Biochemist: The target is a cupin type-2 domain-containing protein from unclassified Candidatus Tectomicrobia: MSGEGRPEGGRALAVNLGEMVRFVPGGISSRTVFKDERGQAILFCLAPGEDLLEHTAAHPAAVHILEGSGTFEMEGEVHPAAPGALFHLPARLPHAVRAEPGGKGLVFLLTMFFLPK

The starting nanobody, numbered sequentially along its chain, is: QVQLQESGGGLVQAGGSLRLSCAASGSISSINIGGWYRQAPGKEREFVATIDSDGYAYYADSVKGRFTISRDNAKNTVYLQMNSLKPEDTAVYYCAVLARLVSDPDELRQYWGQGTQVTVSS

This is the structural model for those sequences.
Amino acid sequence: MSGEGRPEGGRALAVNLGEMVRFVPGGISSRTVFKDERGQAILFCLAPGEDLLEHTAAHPAAVHILEGSGTFEMEGEVHPAAPGALFHLPARLPHAVRAEPGGKGLVFLLTMFFLPK
Amino acid sequence: QVQLQESGGGLVQAGGSLRLSCAASGSISSINIGGWYRQAPGKEREFVATIDSDGYAYYADSVKGRFTISRDNAKNTVYLQMNSLKPEDTAVYYCAVLARLVSDPDELRQYWGQGTQVTVSS
């Protein structure tokens, strides 16, 4: 393989997620870290007091909390969202994420596992 | 930059219908997730409905069967058809989108509309 081609199944990647953290004041931003045919990883940054839209997704996901504090809500239960917490979401499970008001915000990595169609 | 323009609110009698629209303008290449939330006076904002990029819709239990969320990707617009309205549906309705920016195809940003009043009289 020449140095110009990508490895099969996507490209190799080494990043420091902490260096990718960017908050929009009073808002939410995210950035795709990697994506291929089998899944994607997205870094989300929620300013203090901000909610990510409650929704479902067609694909299973893992949410790893990296920085800050907040809550993770699934089907009527509220879980603390703090560094080291991991949430596994089967496909189509409704969920919501909220950064603690008055805190430092909430940073998490969302990894989606694309289901075959 | 990015603006959400909500329309379609108003005063309606119980049992009536309204259709809300939310058009996203500016440097958006696509809407990833669109949604509607509502807030009645003195209450916290609550979830109403969302629709993902594949068109899959999810609803709060209180509106299932009466409300339908839909989207027009060519117009970057999200709709909420509200039928069989009840006085309990009275609230300011807010559109929110998680949108992909033209300037950075790897970036998604969440935006909120200004809100539109829906009042349902008995």

Structural biologist: Every structure and effect on binding here comes from computation rather than experiment.

Biochemist: The binder's Asp106, in CDR3, only grazes the target's Ser30, Arg31 and Thr32. What verdict would you give D106E?

Structural biologist: Neutral; predicted binding is flat, so the starting sequence remains the baseline. Glu106 makes a backbone hydrogen bond with Ser30 and a salt bridge with Arg31, which it also lies against. However, the binder's Arg45 and Phe47 lose their contacts with target Asp51 and Glu54, which may cancel the gain.

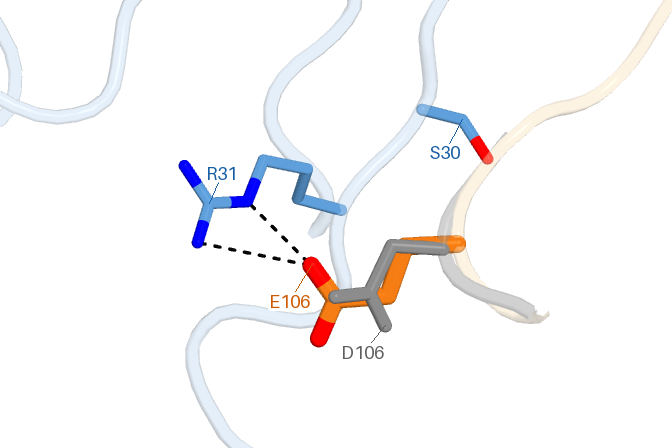
D106E is shown with the old binder laid onto the new pose, the old side chain gray, the new one orange, and target Ser30 and Arg31 blue. Throughout, dashed lines are the polar contacts of just the one model drawn; the text follows the consensus of the predictions, so the two can differ.

Biochemist: Leu98, in CDR3, has no steady contact with the target. If I introduce L98P, does binding go down?

Structural biologist: Yes, predicted binding drops sharply, and no reliable complex emerges. Proline restricts the backbone and removes its amide hydrogen, so it may distort the base of the loop.

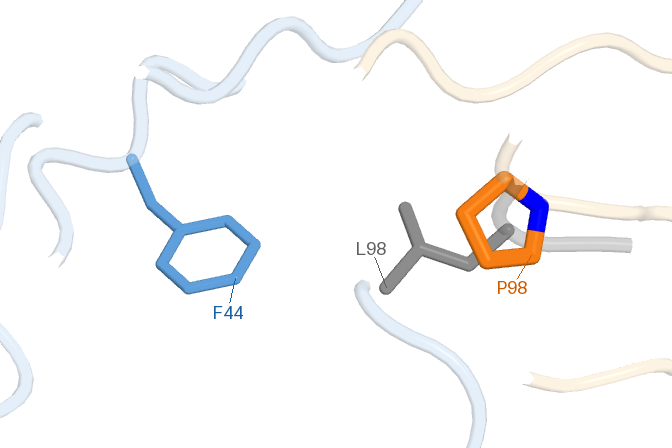
L98P is shown with target Phe44.

Biochemist: Thr50, in CDR2, rests against target His55, while Glu107, in CDR3, brushes target Ser29 and Ser30. Does T50I/E107Y weaken binding?

Structural biologist: Yes, it is predicted to. Ile50 still meets His55, Tyr107 lies against target Arg22, Ser29 and Arg31, and the binder's Asp104 pairs with Arg22. But the binder's Leu108 loses a backbone hydrogen bond to Ser30. That might outweigh the additions, though I can't separate the two mutations.

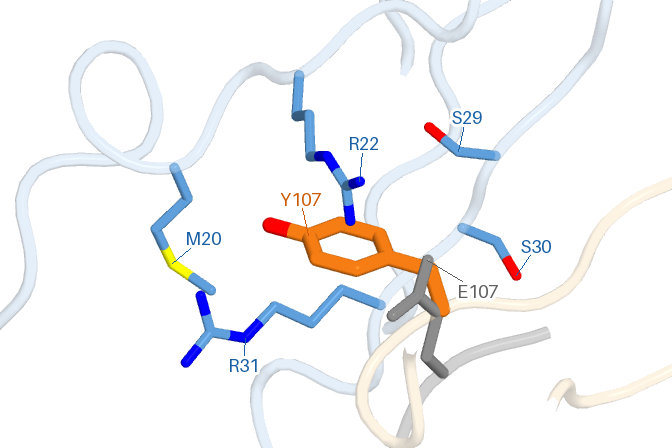
E107Y is shown with target Arg22, Ser29, Ser30 and Arg31.

Biochemist: Tyr56, in CDR2, leans on target Arg92. How's binding affected by Y56D?

Structural biologist: Hardly at all in the prediction, so Tyr56 stays. Asp56 forms a salt bridge with Arg92 and touches target Ala58. Charge pairing seems to be an even trade for the ring's packing.

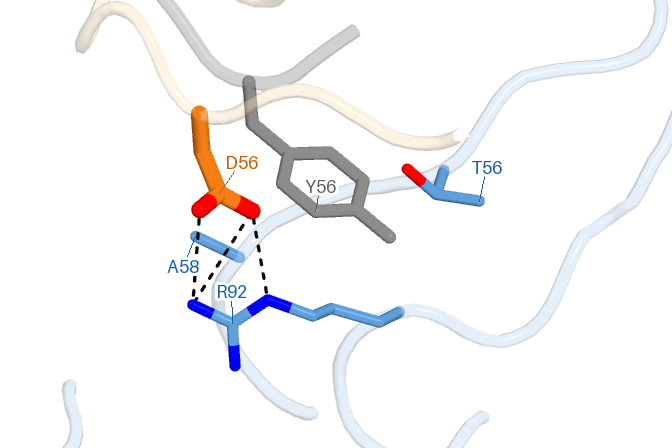
Y56D is shown with target Thr56, Ala58 and Arg92.

Biochemist: Arg109, in CDR3, sits against target Val24. Is R109F a good idea or a bad idea for binding?

Structural biologist: A good idea; predicted affinity rises, and this design becomes the baseline. Phe109 keeps Val24 and adds target Ser29. Elsewhere, the binder's Thr50 shifts from target His55 to Leu53, its Tyr58 hydrogen-bonds to target Glu54, and its Glu107 meets target Arg31, though its Leu108 loses a backbone hydrogen bond to target Ser30. The gain may come from the ring suiting a partly nonpolar patch, or from this wider resettling.

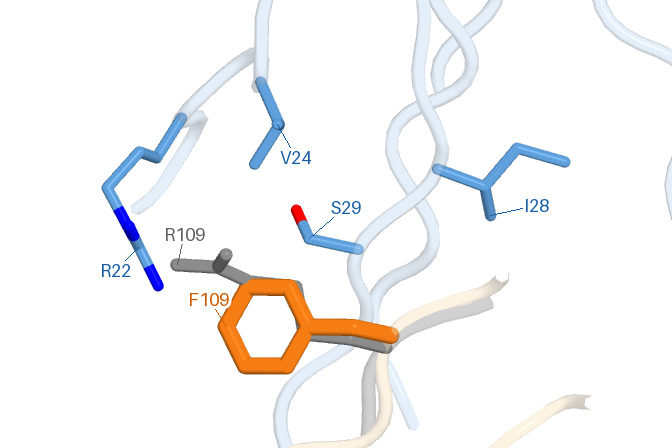
R109F is shown with target Arg22, Val24, Ile28 and Ser29.

Biochemist: The binder's Thr50 now touches target Leu53 and hydrogen-bonds to the Glu54 backbone, while its Phe109 covers target Val24 and Ser29. What's your verdict on T50S/F109H?

Structural biologist: Favourable; computed binding goes up, and both mutations enter the baseline. Ser50 keeps the hydrogen bond without leaning on Leu53, His109 retains Ser29, and the binder's Glu107 loses a salt bridge with target Arg22. Removing threonine's methyl group might ease the fit, but this design alone can't assign the credit.

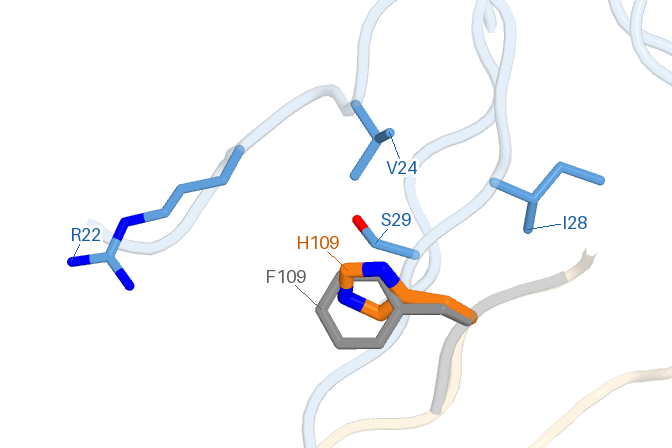
F109H is shown with target Arg22, Val24, Ile28 and Ser29.

Biochemist: Ile33, in CDR1, nestles against target Leu53 and His55. So if I introduce I33A, does binding go down?

Structural biologist: Yes, it is expected to drop. Ala33 scarcely reaches Leu53 and loses His55, which suggests that this spot needs a larger hydrophobic side chain to cover the target's surface.

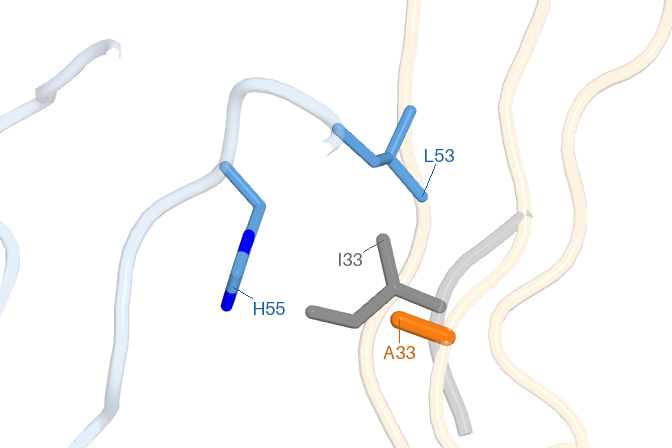
I33A is shown with target Leu53 and His55.

Biochemist: The binder's Tyr56 contacts target Arg92. Gln110, in CDR3, fits against target Ile28, Leu52 and Leu53, pairs backbones with Ile28, and hydrogen-bonds to the target backbone at Asp51 and Leu53. Does Y56E/Q110W weaken binding?

Structural biologist: Yes, severely in the prediction, which gives no dependable placement for the binder. I suspect tryptophan is too bulky and can't reproduce glutamine's hydrogen bonds. The tolerance of aspartate at binder position 56 points the same way, but Q110W isn't tested alone.

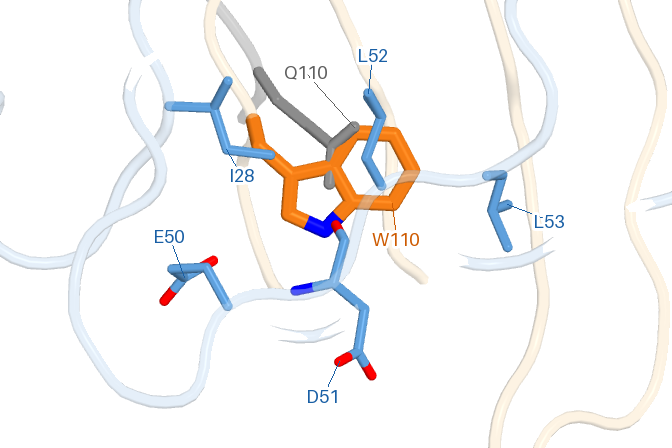
Q110W is shown with target Ile28, Asp51, Leu52 and Leu53.

Biochemist: Asp54, in CDR2, skims target Ala58 and Arg92, and Leu108, in CDR3, pairs backbones with target Ser30. How's binding affected by D54F/L108I?

Structural biologist: Negatively, by a large predicted margin. Phe54 contacts target Ala58 and His59, and Ile108 keeps the backbone bond. The binder's Ser50 and Tyr56 gain some packing, but its Asp52 loses a salt bridge with Arg92, and its Tyr58 loses the hydrogen bond to target Glu54. Removing negative charge near Arg92 could be costly, as could isoleucine's branching beside the backbone.

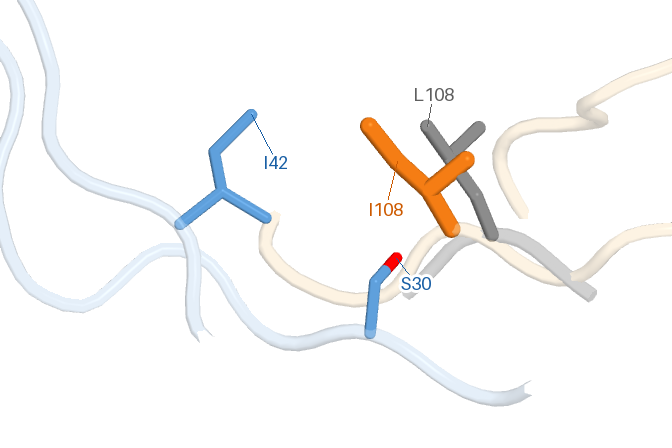
L108I is shown with target Ser30 and Ile42.

Biochemist: The binder's His109 rests on target Ser29. H109R restores the starting residue: good idea or bad idea?

Structural biologist: Neither, really. Modelled binding holds steady, and His109 stays. Arg109 touches target Val24 and Ser29 but sits near the positive charge of target Arg22, perhaps offsetting the extra packing. This design differs from the start only by T50S, so serine appears sufficient for the gain so far.

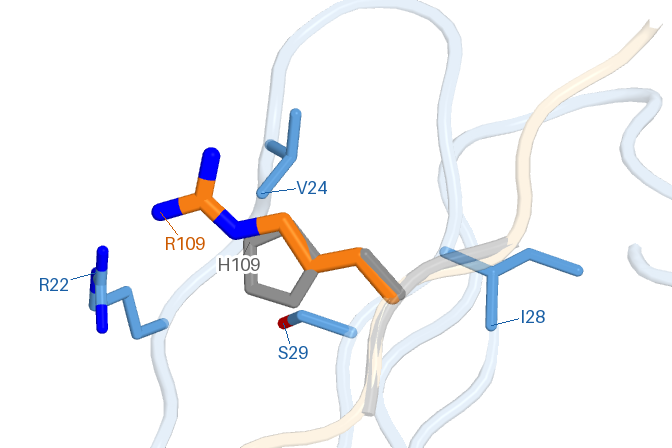
H109R is shown with target Arg22, Val24, Ile28 and Ser29.

Biochemist: The binder's Leu108 holds target Ser30 through a backbone-to-backbone hydrogen bond. What verdict would you give L108Q?

Structural biologist: Favourable; predicted binding goes up, and Gln108 joins the baseline. It keeps the backbone pairing and adds a side-chain hydrogen bond to Ser30, although the binder's Tyr58 loses its bond to target Glu54. A polar side chain probably suits the surroundings of this serine better than leucine does.

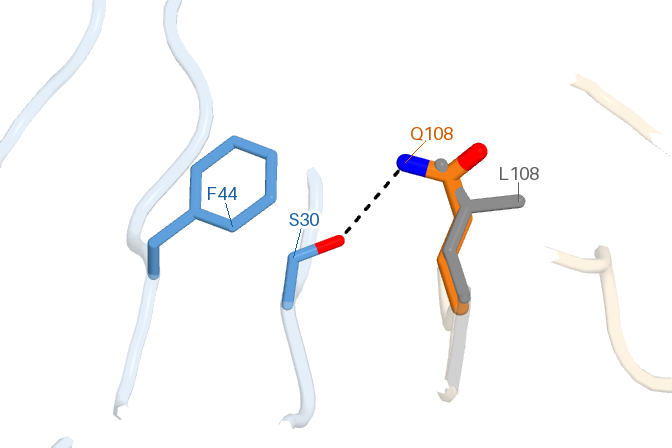
L108Q is shown with target Ser30 and Phe44.

Biochemist: Tyr58, in CDR2, lies across target Glu54, Thr56 and Pro94. If I introduce Y58F, does binding go down?

Structural biologist: No, it holds steady in the prediction, and the baseline keeps tyrosine. Phe58 covers the same residues, so the ring seems to do the work and the hydroxyl looks dispensable.

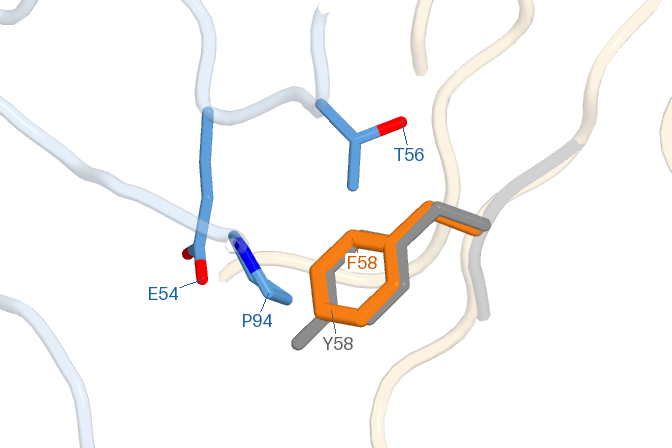
Y58F is shown with target Glu54, Thr56 and Pro94.

Biochemist: The binder's Ser50 hydrogen-bonds to the backbone of target Glu54. Does S50R weaken binding?

Structural biologist: Yes, the predicted loss is large. Arg50 keeps that bond and touches target His55, and CDR3 gains contacts with target Arg22, Val24 and Arg31. But the binder's Ile33, Phe47 and Asp52 let go of target His55, Glu54 and Arg92, respectively. The long side chain probably crowds its neighbours, which fits serine doing better than threonine here.

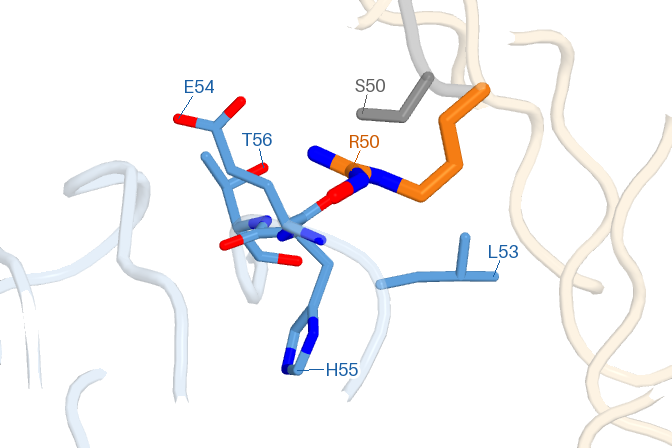
S50R is shown with target Leu53, Glu54, His55 and Thr56.

Biochemist: Gly34, in CDR1, just reaches target Leu53, and the binder's Tyr56 leans on target Arg92. How's binding affected by G34L/Y56F?

Structural biologist: Very negatively, as computed, and the bound arrangement is too uncertain to read. Y56F only removes a hydroxyl at a position that tolerates aspartate, so I suspect leucine finds no room where glycine sits. The pair doesn't prove it.

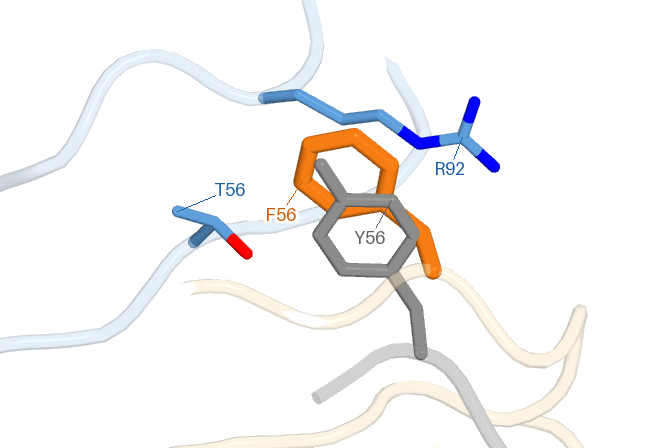
Y56F is shown with target Thr56 and Arg92.

Biochemist: The binder's Gly34 has that glancing contact with target Leu53, and Arg100, in CDR3, has no lasting partner on the target. G34I/R100K: good idea or bad idea?

Structural biologist: A bad idea; predicted binding falls steeply, again without a trustworthy complex. Lysine preserves the charge, and both designs that enlarge Gly34 fare badly. Crowding there is the likelier cause, though neither design isolates it.

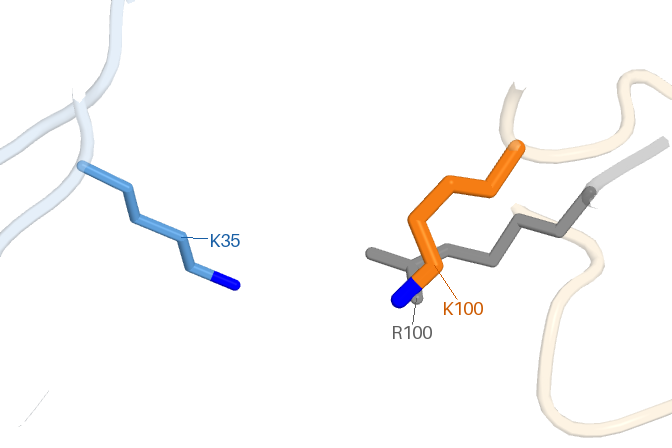
R100K is shown with target Lys35.

Biochemist: The binder's Gln108 hydrogen-bonds to target Ser30 through both backbone and side chain. What's your verdict on Q108E?

Structural biologist: Neutral; computed binding is flat, so Gln108 stays. Glu108 keeps only the backbone bond, while the binder's Tyr58 regains its hydrogen bond to target Glu54. That may compensate, or the advantage over leucine may lie more in polarity than in any particular bond.

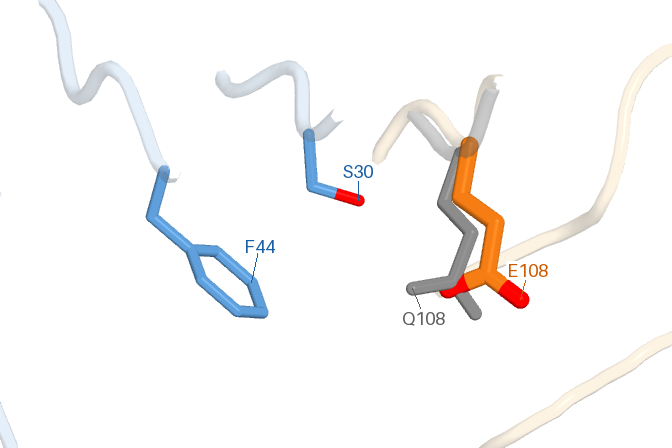
Q108E is shown with target Ser30 and Phe44.

Biochemist: Which design comes out best overall?

Structural biologist: The one carrying T50S/L108Q/R109H, which has a confidently modelled interface and is predicted to bind far better than the start: QVQLQESGGGLVQAGGSLRLSCAASGSISSINIGGWYRQAPGKEREFVASIDSDGYAYYADSVKGRFTISRDNAKNTVYLQMNSLKPEDTAVYYCAVLARLVSDPDEQHQYWGQGTQVTVSS

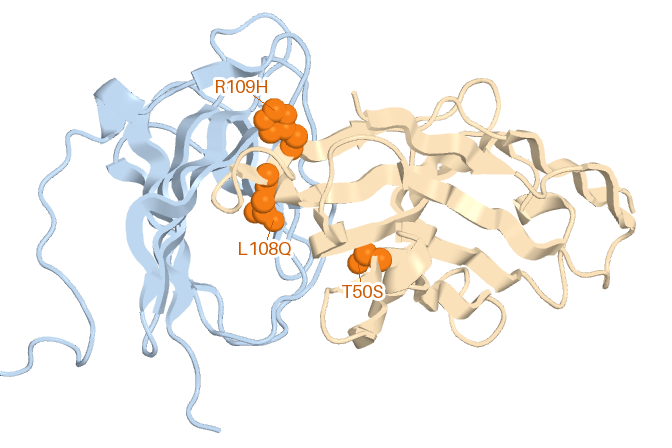
The whole final complex is shown with the target pale blue, the binder pale orange, and the side chains changed by T50S/L108Q/R109H as orange spheres.

Biochemist: So what does this target want from a binder?

Structural biologist: The predictions favor a CDR3 that pairs with the target's strand, using the backbones of binder residues 106, 108 and 110 against target Thr32, Ser30 and Ile28. They favor glutamine or glutamate over leucine at 108, and keeping Gln110, which also reaches the target backbone at Asp51 and Leu53. With Ser50 present, binder position 109 accepts histidine or arginine.

Around target Leu53, Glu54 and His55, they favor hydrophobic bulk at binder position 33, a small hydrogen-bonding serine at 50, and either tyrosine or phenylalanine at 58, supported by the framework's Tyr37, Arg45 and Phe47. Target Arg92 is met by the binder's Asp52 and by tyrosine or aspartate at 56, while target Arg31 pairs with the binder's Asp104 and Glu107.

In the binder, the predictions argue against proline at 98, alanine at 33 and arginine at 50. Less certainly, since the evidence comes from paired mutations, they discourage bulky replacements at 34, 54 and 110. New contacts alone are a poor guide, because several designs gain them while losing others and are predicted to bind no better, or worse.